Antibody variants against a Pedobacter DUF1292 domain-containing protein

The starting design is an antibody Fv that sits on an acidic surface of a DUF1292 domain-containing protein from Pedobacter. All structures and outcomes here are computed predictions, not laboratory measurements.

Target sequence: MADLKTEFSVEFEGETIPVIITEVENDDDSIFIVDIPGQENFEIFLSEDDMWVTNDEVTADEDLIFLIGDKFESLQP

Starting design: VH: QVQLVQSGAEVKKPGASVKVSCKAFGYTFTDYAIHWVRQAPGQGLEWVGWILISSGRRNYAQKFQGRVTMTRDTSISTAYMELSRLRSDDTAVYYCARFDFYYRRTDIWGQGTMVTVSS VL: DIQMTQSPSSVSASVGDRVTIACRASESIRNALNWYQQRPGKAPQLLIYAADNLQSGVPSRFSGSGSGTDFTLTINSLQPEDFATYYCQQIEHYPRTFGGGTKLEIK

The two are predicted to dock like this:
């Protein structure tokens, strides 16, 4: 089971933010790990309300996380 | 020109549902979010929720969770807000507004849709 | 939920006056504060975003300031078209709460 990396950028708060998402299989589910500048890598997932969220302690804005997840989905086959 | 055009006024009875449409013109619909905001007669503005147009993901204010559904049809550049189990205190003007993540602003508003809930 | 407290709730002023409207957040919202003007019977219109950035097409007599919890909208040299209701909105946290509004009336 190879990790799959997706690289893109998002436009947020007047900045272009480079993003790498690594999809890692964990038991029965995939884990999505986000890598952005100035932040320790963190996991994102879809909440029960179908929103991209994290349980990790991050400085990234909630809207940035939503945008990252949204862009990631648009790039999937 | 950039604009949002909403569907016409609705009169409903308690317990019914209403679906308000919001059609976008003059910009790339999928690049933005749509916020929904309401205003009861003589009252202030109240945020209902929003929808990310590209993915269709949405976030609702807790008081509407379970009663509101926000959707969109990208083929006709139209967002929708449906509110179920209507009560008299849902009587309000409902606005859609475009949200821009780059500037973090709500820069374009629809004209509003009056929803009246009365027995 | 973040409470947004606007003051005053109404103000009476004359054309040419300078008016200051305050907005206070119950916890820090950084600079994620927008100001709107709503004329009677019309949709709200954006005036200021990110606390102090003037929206395109808005007259320069409008200005915003503040960060954290305390914010101010200032209107210099009031014009007849400025008599309206003004709202602040925080967009740092969900739900995106509005202040209660400030009605600006002609004296």
């Amino acid at each position: 089971m190879a990790d799959l990396k997706t690289e893109f950028s998002v436009e947020f708060e007047g900045e272009t933010i480079p993003v790498i998402i690594t999809e890692v299989e964990n038991d029965d589910d995939s884990i999505f790990i986000v890598d952005i500048p100035g932040q320790e890598n963190f996991e994102i997932f879809l909440s029960e309300d179908d929103m991209w969220v994290t349980n990790d302690e991050v400085t990234a804005d909630e809207d940035l996380i939503f945008l990252i997840g949204d862009k990631f989905e648009s790039l999937q086959p | 020109q950039v604009q949002l055009v909403q569907s016409g006024a609705e009169v409903k009875k308690p317990g019914a549902s209403v679906k308000v449409s919001c059609k976008a013109f003059g910009y790339t619909f999928t690049d933005y979010a749509i916020h929904w905001v309401r205003q009861a007669p003589g009252q202030g503005l109240e945020w209902v929720g929003w929808i990310l147009i590209s993915s269709g993901r949405r976030n609702y204010a807790q008081k509407f969770q379970g009663r509101v559904t926000m959707t969109r049809d990208t083929s006709i550049s139209t967002a929708y807000m449906e509110l179920s189990r209507l009560r008299s205190d849902d009587t309000a003007v409902y606005y859609c507004a475009r949200f821009d993540f780059y500037y973090r602003r709500t820069d374009i508003w629809g004209q509003g849709t009056m929803v009246t809930v009365s027995s | 939920d973040i409470q947004m407290t606007q003051s005053p709730s109404s103000v009476s002023a004359s054309v040419g006056d300078r008016v200051t409207i305050a907005c206070r957040a119950s916890e820090s919202i950084r600079n994620a504060l927008n100001w709107y003007q709503q004329r009677p019977g019309k949709a709200p219109q954006l005036l200021i975003y990110a606390a102090d950035n003037l929206q395109s097409g808005v007259p320069s007599r409008f200005s915003g300031s503040g960060s954290g919890t305390d914010f101010t909208l200032t209107i210099n040299s009031l014009q007849p078209e400025d008599f309206a209701t003004y709202y602040c909105q925080q967009i740092e946290h969900y739900p995106r709460t509005f202040g209660g509004g400030t009605k600006l009336e002609i004296k």

Binder residues are marked VH or VL, and numbering is sequential along each chain. Along the helical part of the site, VH W50 rests against target F66, VH L52 and S55 meet target D70, and VL Y94 lies against target E62 and F66. VH R57 forms salt bridges with target D50 and E73. VH F101 and Y102 pair their backbone with the target loop at E13 and G14. VH R104, VL R30 and VL R96 gather around target E13, D61 and D63, with VL E92 nearby. This design is the first lead, and each round is compared with the current lead.

True or false: VH R57→F/VL R96→M makes the antibody a weaker binder. True, it is predicted to be far weaker. Both arginines give way to neutral side chains, which cannot keep the salt bridges from VH 57 to target D50 and E73 or from VL 96 to target D63. Lost charge pairing is a likely cause, but the variant cannot be placed reliably, and the two effects cannot be separated. The starting design stays.

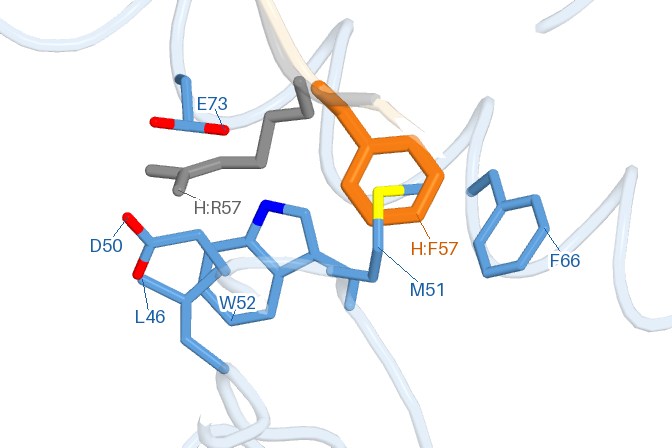
VH R57→F is laid onto the earlier pose, with the old side chain gray, the new one orange, and target residues including D50, F66 and E73 blue. These views use one predicted model apiece and draw its polar contacts as dashes; the text goes by what most predictions agree on, which may be fewer bonds.

Judge the VH S55→N variant: does binding drop? Yes, predicted binding drops sharply. The serine hydrogen bonds to target D70 through both its backbone and its side chain. Asparagine is also polar, but its longer amide may not fit where a small hydroxyl does. No dependable structure is available to check this, and the lead keeps its serine.

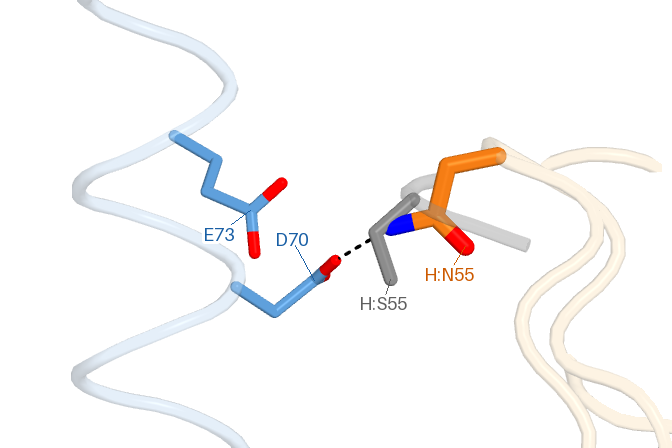
VH S55→N is shown with target D70 and E73.

Is VH R57→T/VH Y102→F likely to make the binder stickier? No, it is predicted to be much less sticky and is set aside. Threonine lacks the reach and charge that link VH R57 to target D50 and E73. Phenylalanine keeps the ring that lies against target E11 and G14 but has no hydroxyl for hydrogen bonding. The new arrangement is uncertain, and either loss could matter.

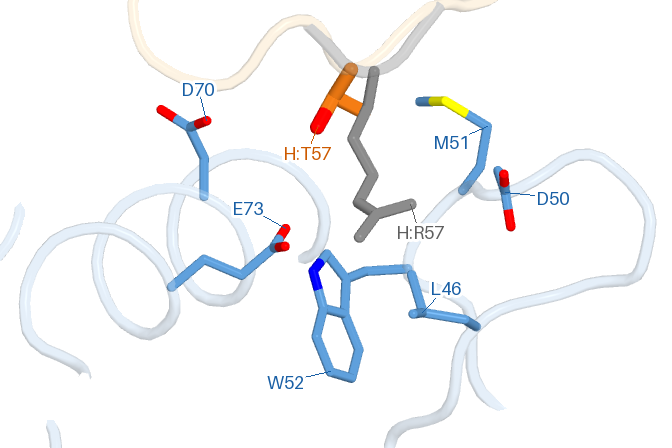
VH R57→T is laid onto the earlier pose near target L46, D50 and E73.

Will VL E92→K let the binder engage the target more strongly? Yes, more strongly in the prediction. The glutamate holds a negative charge close to target D61, whereas lysine forms a salt bridge with it. Turning repulsion into attraction probably explains the gain, even though VL R30 gives up its own bridge to target D61. Elsewhere, VH R57 loses its hydrogen bond to the target D50 backbone and settles against target E73. This variant becomes the current lead.

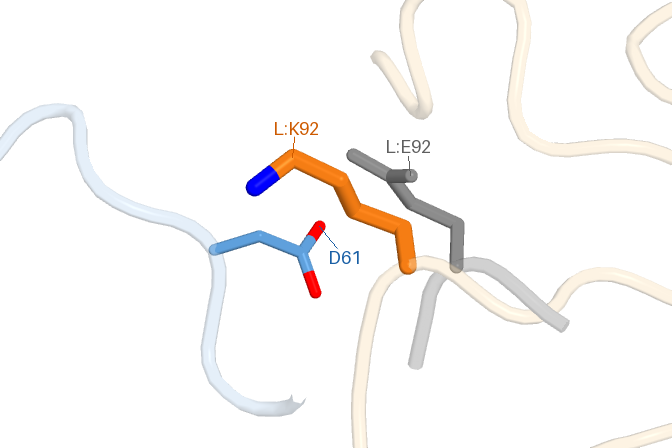
VL E92→K is shown with target D61.

True or false: relative to the current lead, VH R57→F would favor binding. False, it is predicted to disfavor binding. Arginine lies along target L46 while pairing with target D50 and E73. A phenyl ring might suit the leucine but offers the acids no countercharge, and the variant finds no clear placement. The lead is unchanged.

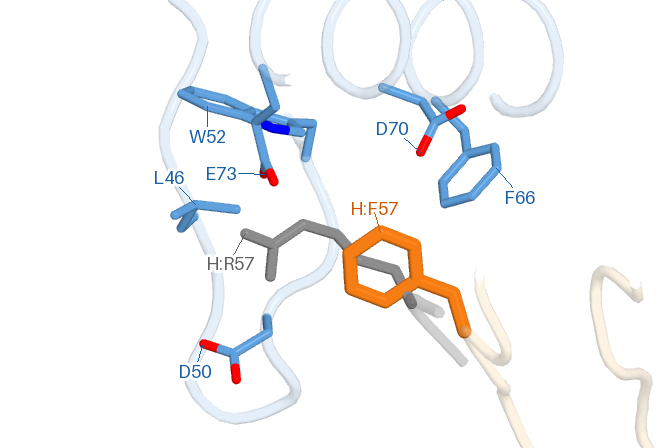
VH R57→F is shown among target L46, D50, F66 and E73.

Compare VH F101→Y/VL R30→S with the current lead: which binds more tightly? The lead does, by prediction, and it stays. VH Y101 still touches target D63 and L67, but the backbone hydrogen bond to target E13 disappears, perhaps because the added hydroxyl shifts the loop. Neither residue at VL 30 makes a lasting contact here, and several neighboring contacts rearrange, so the decline cannot be assigned to one substitution.

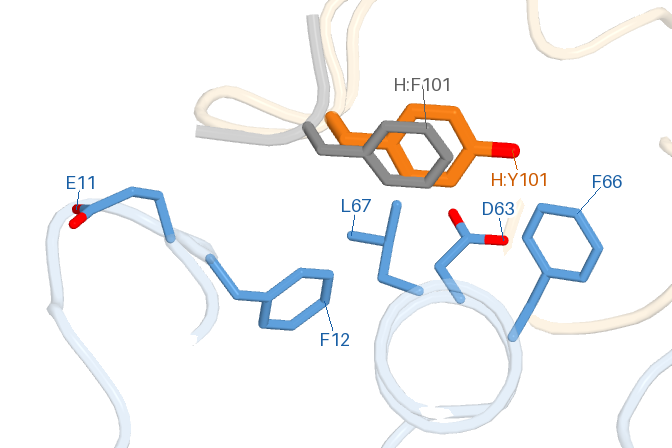
VH F101→Y is shown with target F12, D63 and L67.

True or false: VH R57→N makes the antibody a weaker binder. True, its computed binding is weaker, and it is not kept. Asparagine hydrogen bonds to target E73 and touches target F66, but the salt bridges to target D50 and E73 are gone. VL Y94 also loses contact with target F66. A neutral hydrogen bond seems an incomplete replacement for a positive charge between these acids.

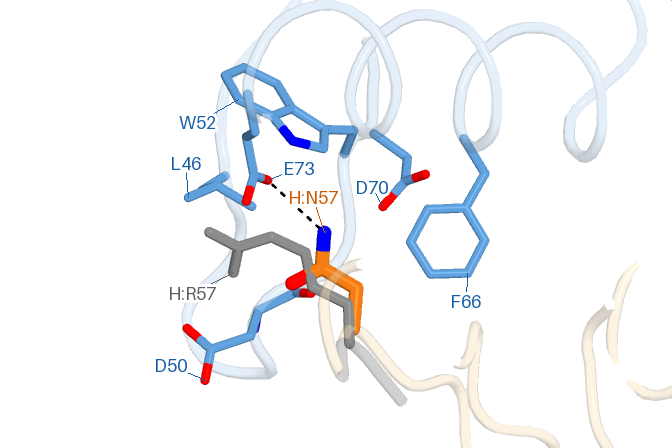
VH R57→N is shown with target D50, F66 and E73.

Judge the VH R57→L/VH R104→H variant: does binding drop? Yes, it is predicted to fall a long way, so the lead stands. VH R104 bridges target E13, D61 and D63, a cluster that a shorter, mostly neutral histidine is unlikely to satisfy. Leucine also removes the charge at VH 57. Both acidic patches probably suffer, though no trustworthy complex emerges to show it.

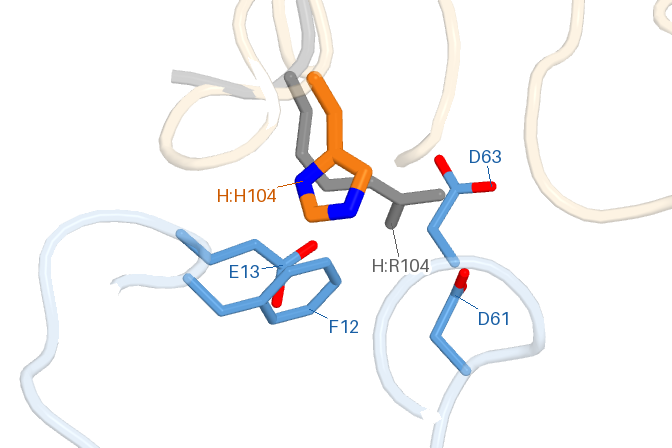
VH R104→H is laid onto the earlier pose beside target F12, E13, D61 and D63.

Is VH R57→T/VH Y102→R likely to make the binder stickier? No, it is expected to be far less sticky. Arginine at VH 102 might attract target E11, but it replaces a ring that rests against target E11 and G14, while threonine forfeits the salt bridges at VH 57. The binding geometry is unresolved, but adding charge at one position evidently does not rescue this pair. The lead remains.

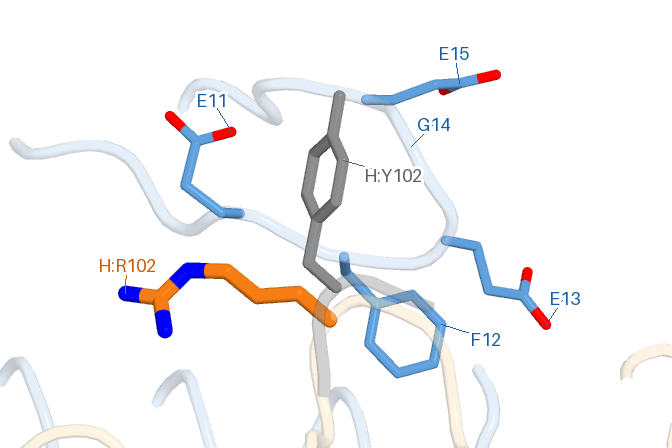
VH Y102→R is laid onto the earlier pose beside target E11 through E15.

Will VH R57→Y let the binder engage the target more strongly? No, less strongly according to the prediction, and it is dropped. Tyrosine offers a ring and a hydroxyl but cannot form salt bridges with target D50 and E73. Its placement is uncertain, yet the result agrees with those for phenylalanine and asparagine in suggesting that this position needs charge.

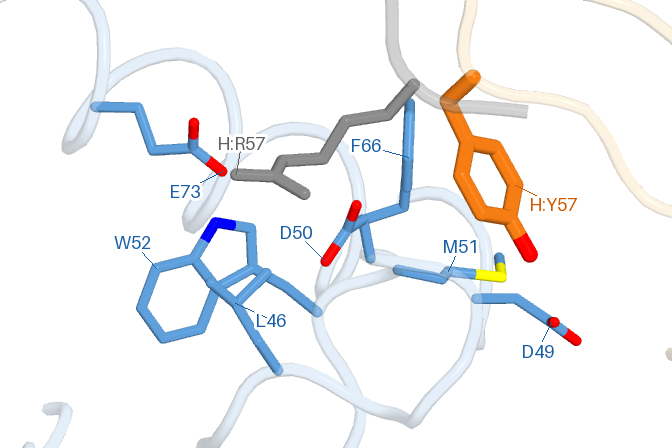
VH R57→Y is shown among target L46, D50, W52 and E73.

True or false: relative to the current lead, VH R104→G/VL Y94→W would favor binding. False, it is predicted to disfavor binding heavily. Glycine removes the whole side chain that pairs with target E13, D61 and D63. Tryptophan adds bulk beside target E62 and F66 and lacks the tyrosine hydroxyl that can bond to target D63. Without a settled structure, either change may be responsible, and neither is carried forward.

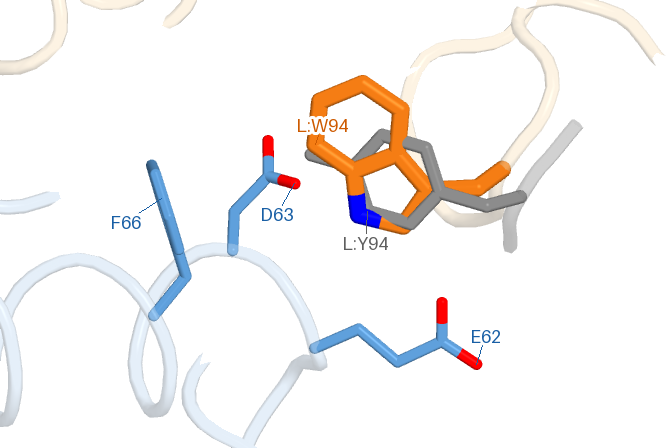
VL Y94→W is shown with target E62, D63 and F66.

Compare VH F101→H/VH Y102→L with the current lead: which binds more tightly? The lead does, by a wide predicted margin, and it is retained. VH F101 lies against target D63 and L67, and VH Y102 against target E11 and G14. Their backbone bonds to the target loop could in principle survive substitution, so the rings may help hold that backbone in position. The variant's own contacts cannot be read reliably.

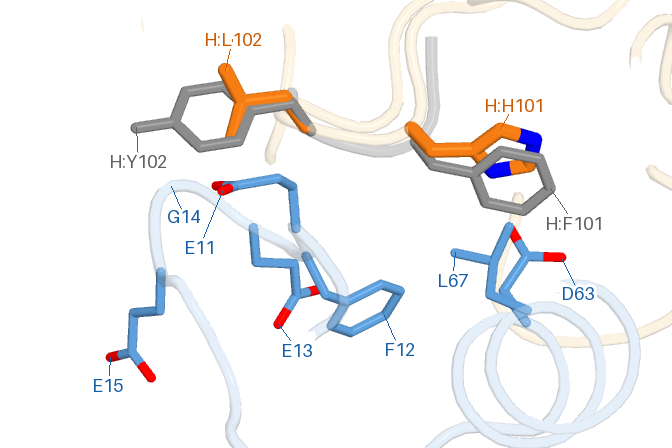
VH F101→H/VH Y102→L is shown with target E11 through E15, D63 and L67.

True or false: VH R57→K/VH F99→Y makes the antibody a weaker binder. False, it is predicted to become stronger. Lysine preserves the salt bridges to target D50 and E73, bonds to the target D50 backbone and touches target F66. Where VH F99 only grazes target D63, tyrosine presses against it and donates a hydrogen bond. VL R30 also regains its bridge to target D61, while VH S55 loses its backbone bond to target D70. Retained charge plus a new hydroxyl plausibly explains the gain, though neither substitution is tested alone. Both enter the current lead.

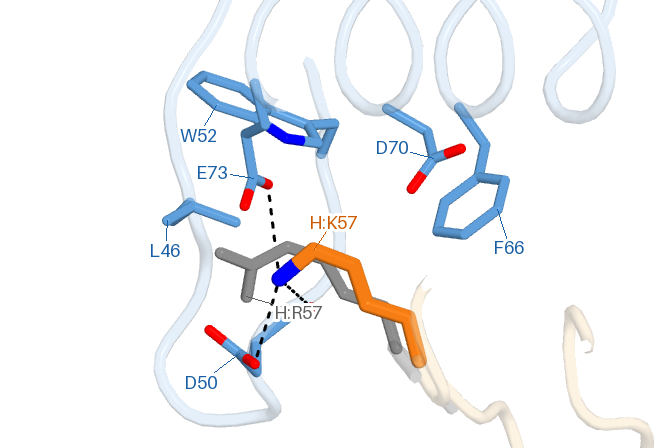
VH R57→K is shown with target D50, F66 and E73.

Judge the VH R104→V/VL R30→S variant: does binding drop? Yes, modelled binding drops steeply, and the lead holds. In the lead, both arginines pair with target E13 and D61, and VH R104 also reaches target D63. Valine and serine are short and neutral, so they probably leave this cluster poorly compensated. The variant has no convincing bound arrangement.

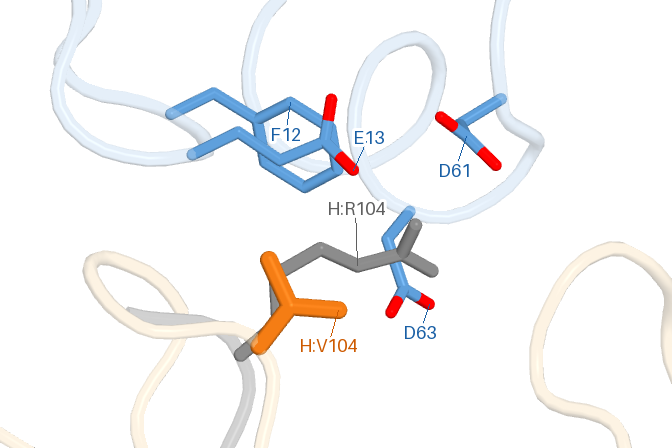
VH R104→V is shown with target F12, E13, D61 and D63.

Is VH S54→R/VL R30→G likely to make the binder stickier? Yes, it is predicted to be stickier. VH S54 scarcely reaches target D70, whereas arginine lies against it and forms a salt bridge. Glycine at VL 30 gives up the bridges to target E13 and D61, but VH R104 and VL K92 still serve those acids, which may make the loss affordable. Among other shifts, VH F101 gains contact with target F12. The pair shares the credit, and this variant becomes the current lead.

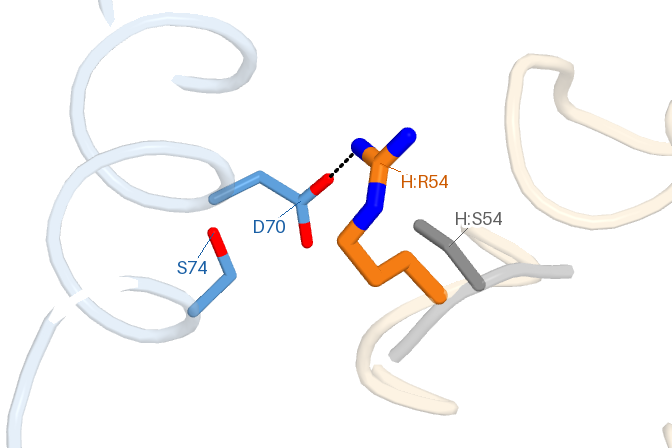
VH S54→R is shown with target D70 and S74.

Will VH Y102→D/VL H93→K let the binder engage the target more strongly? No, far less strongly in the prediction. Aspartate keeps the backbone bonds at VH 102 but loses the ring's packing against target G14 and E15 and brings a negative charge near target E11. Neighboring VH F101 loses its hold on target F12 and E13. VL 93 only brushes target E62 before and after, so VH 102 is the likelier source of trouble. The lead stays.

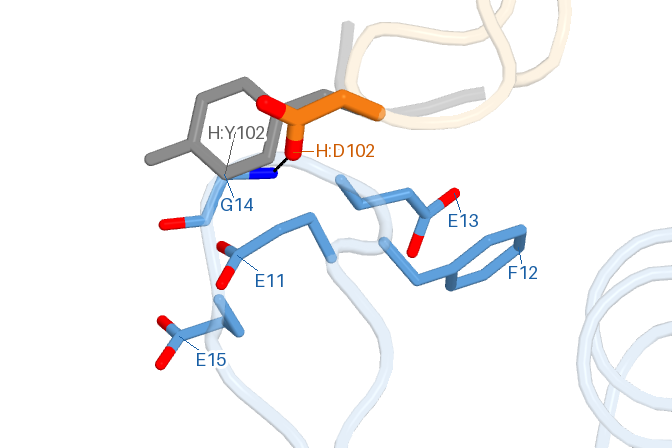
VH Y102→D is shown beside target E11 through E15.

True or false: relative to the current lead, VH Y102→K/VL H93→N would favor binding. False, it is predicted to disfavor binding and is not adopted. Lysine keeps the backbone pairing and touches target E11 without repulsion, yet it no longer covers target G14 and E15. VH S55 also loses its hydrogen bond to target D70, while VL 93 remains at the fringe. The result suggests that a favorable charge cannot replace the tyrosine ring.

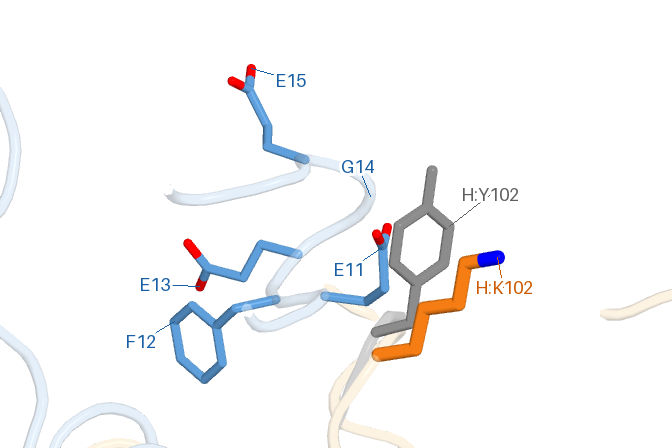
VH Y102→K is shown beside target E11 through E15.

Compare VH R54→L/VL R96→H with the current lead: which binds more tightly? The lead is predicted to, and it stays. Leucine touches target S74 instead of pairing with target D70, and histidine hardly reaches target D63, where VL R96 makes a salt bridge. New contacts between VL Y94 and target E62 apparently do not compensate, though the cost of each substitution is unknown.

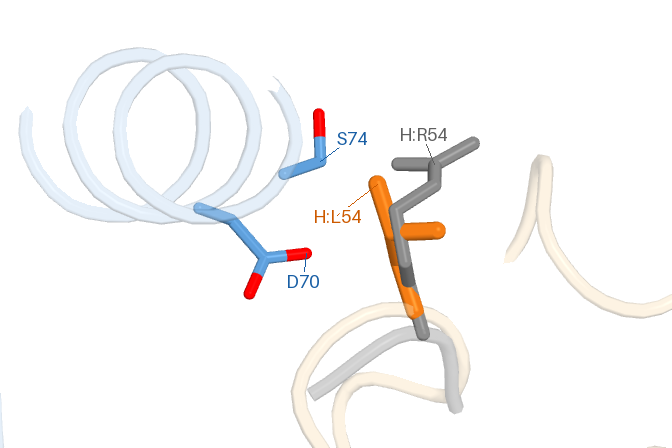
VH R54→L is shown with target D70 and S74.

The best design overall carries VH S54→R/VH R57→K/VH F99→Y/VL R30→G/VL E92→K. It is predicted to bind far better than the starting design, and its interface is modelled with confidence.

Final design: VH: QVQLVQSGAEVKKPGASVKVSCKAFGYTFTDYAIHWVRQAPGQGLEWVGWILIRSGKRNYAQKFQGRVTMTRDTSISTAYMELSRLRSDDTAVYYCARYDFYYRRTDIWGQGTMVTVSS VL: DIQMTQSPSSVSASVGDRVTIACRASESIGNALNWYQQRPGKAPQLLIYAADNLQSGVPSRFSGSGSGTDFTLTINSLQPEDFATYYCQQIKHYPRTFGGGTKLEIK

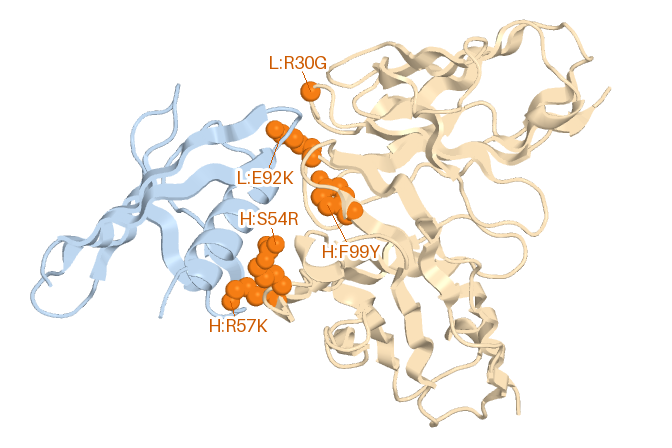
The final complex shows the target in pale blue and the binder in pale orange, with side chains that differ from the start as orange spheres.

The predictions favor long, positive side chains placed directly against the target's acids: arginine at VH 54 for target D70, lysine or arginine at VH 57 for target D50 and E73, and VH R104, VL K92 and VL R96 for the cluster of target E13, D61 and D63. Hydroxyls complement them, with VH Y99 and VL Y94 bonding to target D63 and the small VH S55 to target D70. Aromatic rings supply the packing, with VH F101 and Y102 along the target loop and VH W50, which is never varied, against target F66.

The predictions disfavor neutral residues at VH 57, asparagine at VH 55 and an acid at VL 92. Less certainly, because the evidence comes from paired substitutions, they also disfavor removing the charge at VH 54, VH 104 or VL 96 and replacing VH F101 or Y102, especially with an acid at VH 102. Positive charge appears to help only where it fits: VL 30 can do without it, and VH 102 seems better served by tyrosine.